# Mutations at the interface of a minibinder and the archaeal protein NAS2_0015

The starting design was an 88-residue minibinder modelled against the archaeal UPF0237 protein NAS2_0015. Its first helix lay across a target helix and the neighbouring loops, while its third strand paired with a target strand through backbone hydrogen bonds. All structures and binding changes described here are computational predictions, not measurements.

Target sequence: MGDEDKAVIMVMGADRIGIVAGIAEALAEDNVNIVDLASTKMSDLFVMVLLADLSSAKEDISSLKSRLEARGRELGVQVVTYHYNIFKVMHKV

Starting binder sequence: GRKRYRVHYRLVYRRYDDDGNLVERRVKADETVEIDAENEEEAEAEFLRLYREKFVEAAKEYDGLRSQAGGTYTLRLEVESIDLDEDN

Modelled complex:
Amino acid sequence: MGDEDKAVIMVMGADRIGIVAGIAEALAEDNVNIVDLASTKMSDLFVMVLLADLSSAKEDISSLKSRLEARGRELGVQVVTYHYNIFKVMHKV
Amino acid sequence: GRKRYRVHYRLVYRRYDDDGNLVERRVKADETVEIDAENEEEAEAEFLRLYREKFVEAAKEYDGLRSQAGGTYTLRLEVESIDLDEDN
């Protein structure tokens, strides 16, 4: 598994039950594996970061970004998808 | 040729308080599964493919748990070892 096959996914919005499940289901439908996730609440704001493996993904990252953004709107959250390279550079510094 | 690998993994939920102290740790799974693959890298990738639905189910439980109390929560797949199984 190469670094180019990983993504960091950030989720933010008003807290409600179902956000984590909904995003996890959307990723699984596209054959995307979640390796790690972390979440917290900042007042009434829900924030989550996921590390995902795209090596088996059904679609390219552009299509995945669009699907996650749409799913996020249904869940009341913003979803932003970064290629792992941005996270790798920040980690190495 | 394809070989048989044993993949030992844990699926671990953690909760931290606002000061960053670990206040809860649950091991949701601690298992070894057999995977047929050409090499260790392929075995790990195949394991993740087969495991995908198990992580989704754990994420659903995570969603309920994290909603009940404040703090920071994590859910992590920890692959502990990948070993070549010996021939029969």

Each variant was built on the best design so far and compared with it. All mutations were in the binder.

## The paired strand and the helix's polar contacts

Arg76Thr replaced a strand residue that formed a salt bridge with target Asp36. Computed binding was about the same, and the starting design was kept. Threonine hydrogen-bonded to Asp36, while binder Arg52 lost its hydrogen bond to target Asn31. A neutral hydrogen-bond donor apparently could stand in for the charge.

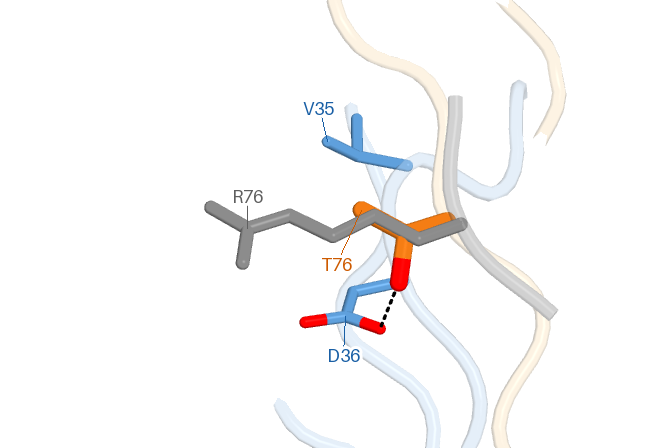
Arg76Thr beside target Val35 and Asp36, with the old side chain in gray, the new one in orange and target residues in blue. The close-ups each come from a single predicted structure, whose polar contacts are dashed; the text follows the consensus of the predictions, so the two can differ.

Arg52Gln shortened a helix residue that touched target Ala28 and hydrogen-bonded to Asn31 and Asn33. The variant ranked lower and was dropped. Glutamine bonded to the Ala28 backbone but to neither asparagine, and binder Leu48 lost contact with target Asn33. Arginine's reach and multiple donors probably suit this polar patch better.

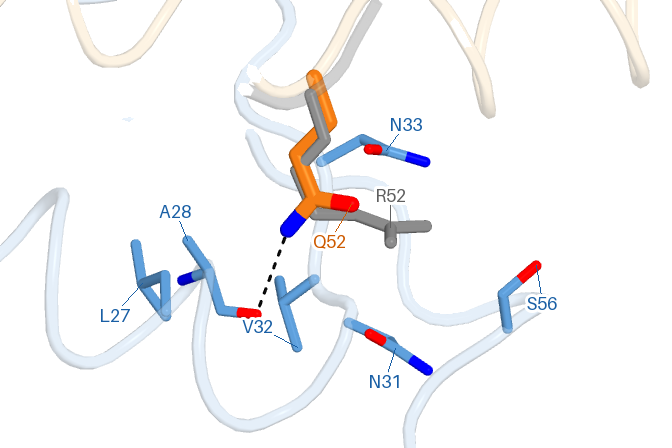
Arg52Gln near target Ala28, Asn31 and Asn33.

Glu53Tyr + Arg66Met changed two helix positions. Glu53 had no persistent target contact, whereas Arg66 formed a salt bridge with target Asp15, bonded to the Arg16 backbone and lay against Phe46. Predicted binding fell sharply, and the pair was discarded. The binder could not be placed reliably. Methionine's inability to make those polar bonds is a plausible cause, although neither mutation was tested alone.

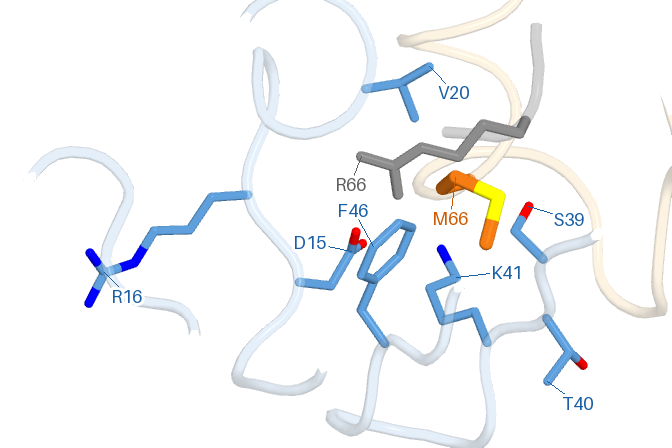
Arg66Met near target Asp15, Arg16 and Phe46.

## The middle and end of the helix, and the adjacent strand

In Val56Leu + Tyr73His, the original valine only grazed target Ala24, Glu25 and Ala28, and the tyrosine paired through its backbone with target Ser39. The combination was predicted to strengthen binding and became the best design so far. Leu56 rested against Ala24 and Glu25, and His73 preserved the backbone pairing. The longer leucine may have filled space between the helices, but its contribution could not be separated from that of histidine.

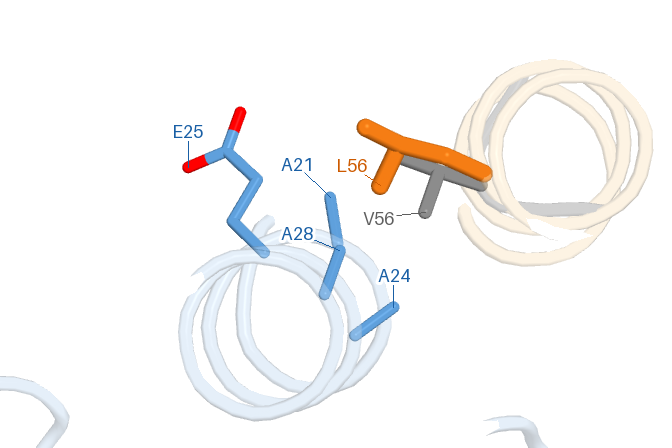
Val56Leu facing target Ala24, Glu25 and Ala28.

Gly1Met + Ser67Glu altered the N-terminus, which made no lasting target contact, and a helix serine that touched target Ile17. The ranking hardly moved, so neither mutation was retained. Met1 remained uninvolved, and Glu67 exchanged the Ile17 contact for a backbone hydrogen bond to target Lys41, perhaps an even trade.

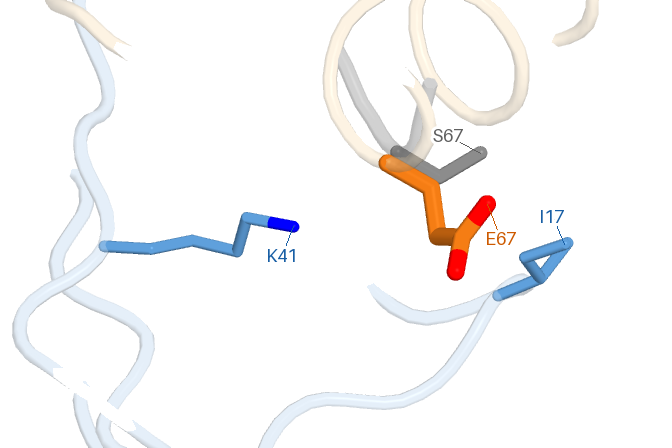
Ser67Glu with target Ile17 and Lys41.

Leu75Phe + Arg76His changed adjacent strand residues, one paired with the backbone of target Leu37 and the other salt-bridged to Asp36. Computed binding went down, and the variant was set aside. Phe75 kept the pairing and touched Leu37, His76 hydrogen-bonded to Asp36, and binder Arg52 lost contact with target Ala28. Because threonine had been tolerated at position 76, losing the salt bridge seems an incomplete explanation. Either new ring may have fitted poorly.

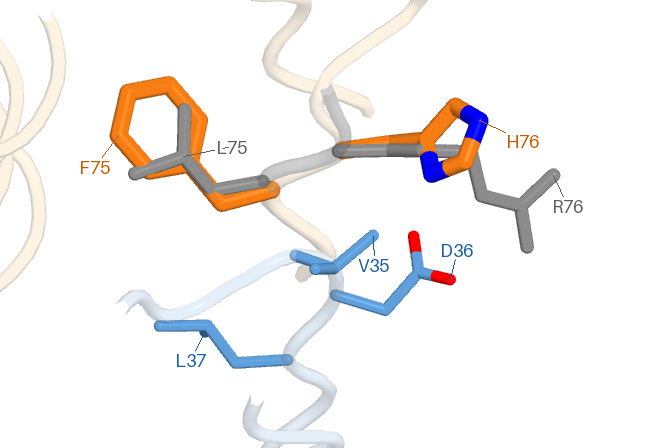
Leu75Phe + Arg76His along target Val35, Asp36 and Leu37.

## The helix face over target Val20 and Leu37

Tyr62Leu + Asp63Val replaced two well-connected residues. Tyr62 contacted target Val20 and Leu37 and hydrogen-bonded to Ser39, while Asp63 bonded to the target backbone from Gly18 to Ala21. The variant ranked far lower and was not kept. No dependable binding geometry emerged. An aspartate is well suited to accepting hydrogen bonds from exposed backbone amides at the start of a helix, and neither replacement side chain can hydrogen-bond, so both mutations may have contributed.

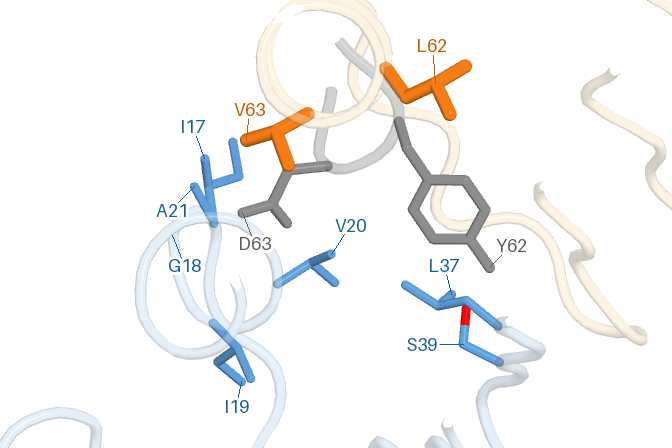
Tyr62Leu + Asp63Val laid onto the earlier design's pose, near target Gly18 to Ala21, Leu37 and Ser39.

Ala59Asn enlarged a helix residue that made only glancing contact with target Val20 and Ala24. Predicted binding was essentially unchanged, and alanine was retained. Asparagine touched target Ala24 and Ile34, and binder Lys60 reached target Ala21. However, binder Tyr51 lost a hydrogen bond to the Ile34 backbone, and contacts at binder positions 48 and 52 shifted. The gains and losses may have cancelled.

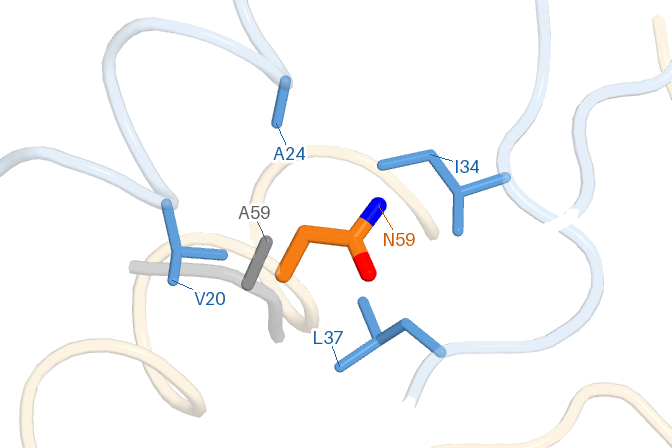
Ala59Asn among target Val20, Ala24, Ile34 and Leu37.

Tyr62His changed only the tyrosine that spanned target Val20, Leu37 and Ser39. It was predicted to weaken binding and was dropped. Histidine still touched Val20 and Leu37 but made no hydrogen bonds to Ser39. The position probably benefits from both a nonpolar ring and a hydroxyl that reaches the target strand.

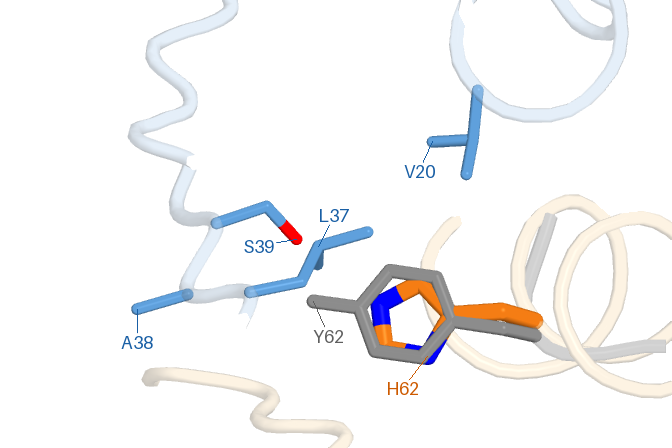
Tyr62His beside target Val20, Leu37 and Ser39.

## The edge near target Asn33

Leu48Arg replaced a helix residue whose only target contact was Asn33. Computed binding went up, and the mutation was carried forward alongside Val56Leu + Tyr73His. Arg48 touched target Asn33 and Ser55, made a backbone hydrogen bond to Asn33 and also bonded to target Ser56. Binder Tyr51 gained contact with Asn33 as well. A long hydrogen-bond donor likely matched this polar edge better than leucine did.

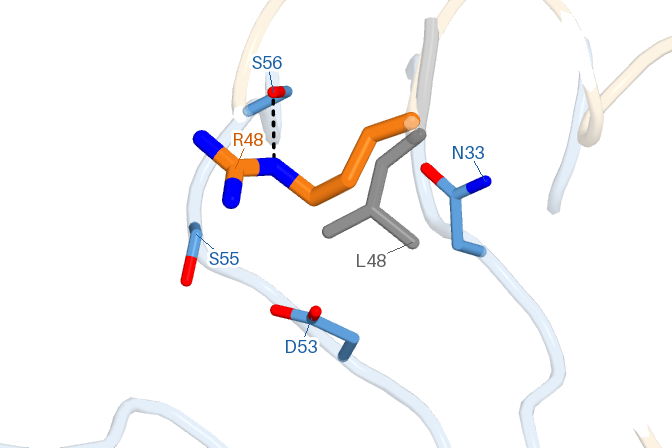
Leu48Arg near target Asn33, Asp53, Ser55 and Ser56.

## The central strand and helix contacts

Thr74Ser removed a methyl group from a strand residue lying against target Ala38. The variant ranked about level and was not adopted. Serine maintained the contact, while binder Phe55 shifted from target Leu37 to Val35. The methyl group appeared to contribute little.

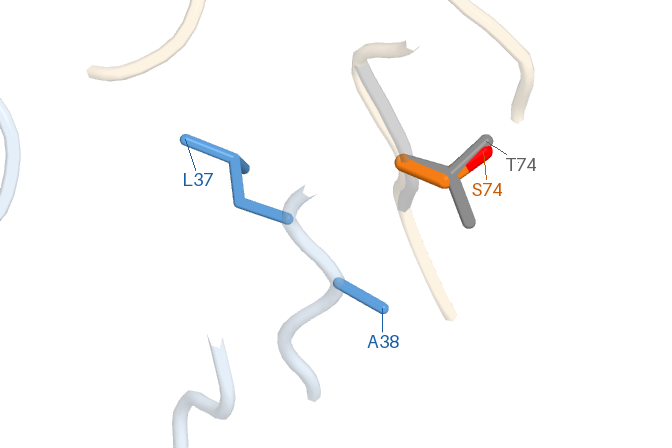
Thr74Ser next to target Leu37 and Ala38.

Phe55Arg + Tyr62Lys substituted two aromatic helix residues. Phe55 had rested on target Ile34 and Leu37, and Tyr62 on Val20, Leu37 and Ser39. Predicted binding dropped steeply, and the pair was rejected. The model found no convincing arrangement of the complex. Burying positive charges against this largely nonpolar surface was probably costly, though the share of each mutation is unknown.

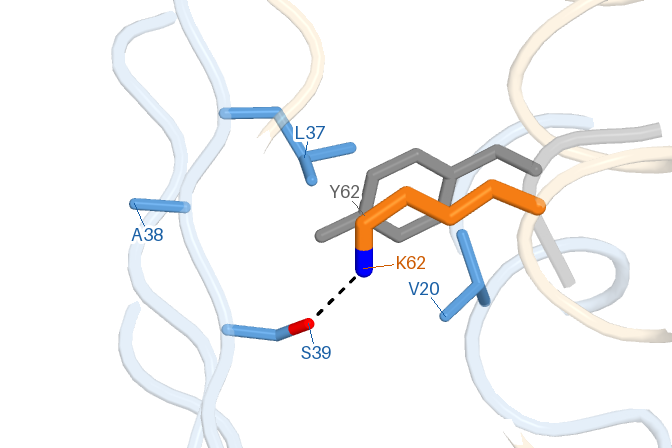
Tyr62Lys with target Val20, Leu37 and Ser39.

Asp63Ala + Arg76Glu changed the aspartate bonded to the target's Gly18 to Ala21 backbone and the arginine paired with target Asp36. This variant ranked far below the best design so far and was discarded. Its position on the target was uncertain. Alanine cannot reproduce the aspartate's hydrogen bonds, and glutamate would be expected to repel Asp36, so either could have been responsible.

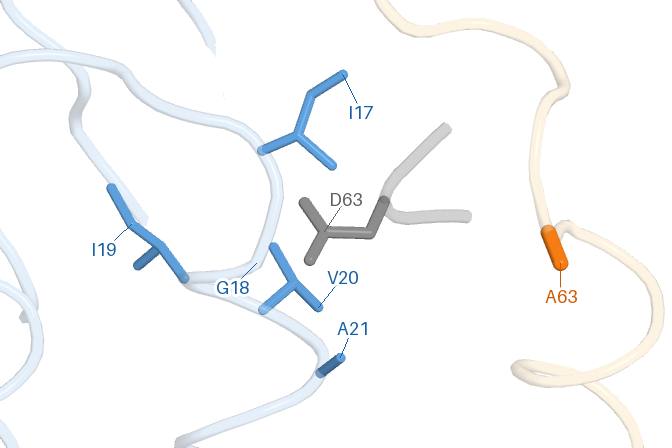
Asp63Ala laid onto the earlier design's pose, beside target Ile17 to Ala21.

Leu56Pro replaced the mid-helix leucine that contacted target Ala24 and Glu25. It was predicted to weaken binding greatly, and leucine stayed. No reliable pose was obtained. Proline lacks the amide hydrogen needed within a helix and probably distorted the segment carrying many of the interface residues.

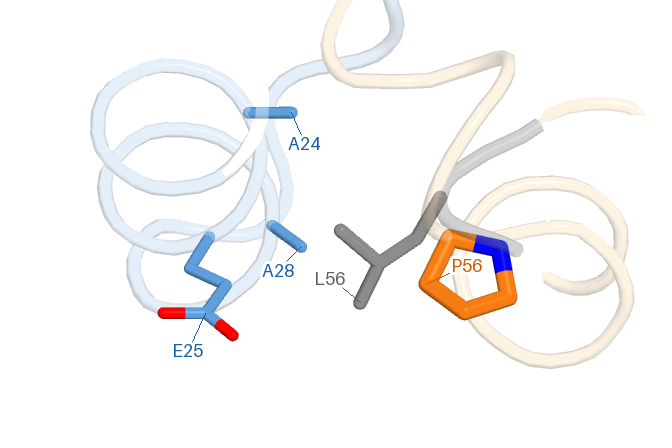
Leu56Pro laid onto the earlier design's pose, opposite target Ala24, Glu25 and Ala28.

## The polar edge and the strand beside target Leu37

Arg48Trp + Arg52Tyr exchanged two arginines that together hydrogen-bonded to target Asn31, Asn33 and Ser56. Computed binding went down markedly, and both arginines were kept. Trp48 touched only Asn33 and Tyr52 only Ala28, with no hydrogen bonds from either. Binder Tyr51 also lost target Asn33, and binder Asp63 lost its bond to target Ile19. Rigid rings seemed unable to rebuild the polar network, although the two mutations were not separated.

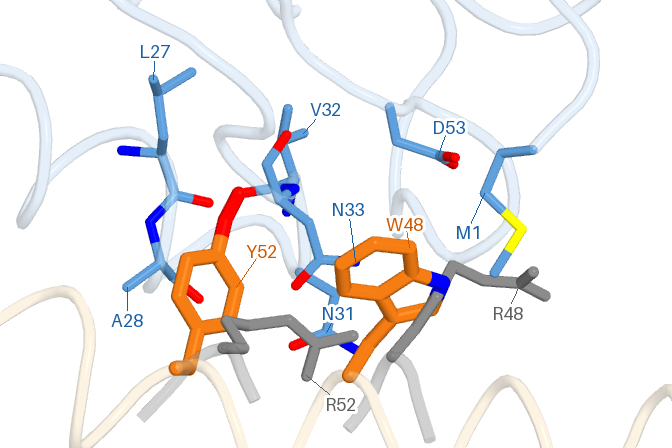
Arg48Trp + Arg52Tyr near target Ala28, Asn31 and Asn33.

Leu75Val shortened a strand residue that both paired with and lay against target Leu37. The variant ranked lower and was not retained. Valine preserved the backbone pairing but no longer rested against Leu37. Elsewhere, binder Asp63 lost its bond to target Ile19, Arg52 switched to the backbone of target Asn31, and Leu56 gained target Ala28. Valine was probably too short to fill this site.

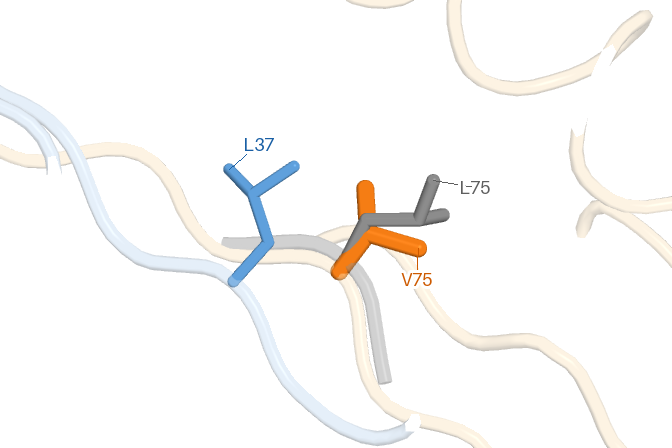
Leu75Val opposite target Leu37.

## The final design and the target's preferences

The best design overall carried Leu48Arg + Val56Leu + Tyr73His. It ranked far higher than the starting design, and its interface was predicted with confidence.

Final binder sequence: GRKRYRVHYRLVYRRYDDDGNLVERRVKADETVEIDAENEEEAEAEFRRLYREKFLEAAKEYDGLRSQAGGTHTLRLEVESIDLDEDN

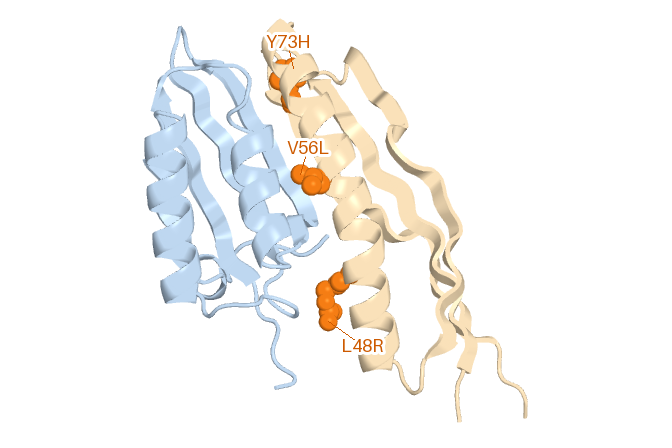
The final complex, with the target in pale blue, the binder in pale orange and side chains that differ from the start as orange spheres.

The predictions favor a binder that pairs residues 73, 75 and 77 with the target strand and lays an unbroken helix alongside it. At the nonpolar centre, they favor Tyr62, which covers target Val20 and Leu37 while bonding to Ser39, and leucine at position 75. Phe55 and Leu56 also fit the central surface, although only paired mutations supported them over nonproline alternatives. Around the centre, the preferred binder side chains are polar: arginines at 48 and 52 for the target's Asn31, Asn33 and Ser56 edge, Asp63 for the backbone from Gly18 to Ala21, and Arg66 for Asp15. Evidence for the last two likewise came only from pairs.

Binder positions 59, 67 and 74 tolerated the substitutions tried, and position 76 accepted either arginine or threonine. The predictions argue against proline within the helix, shorter side chains at 52, 62 or 75, and probably against positive charges in the nonpolar centre, aromatic rings in place of the edge arginines, or an acidic residue facing target Asp36.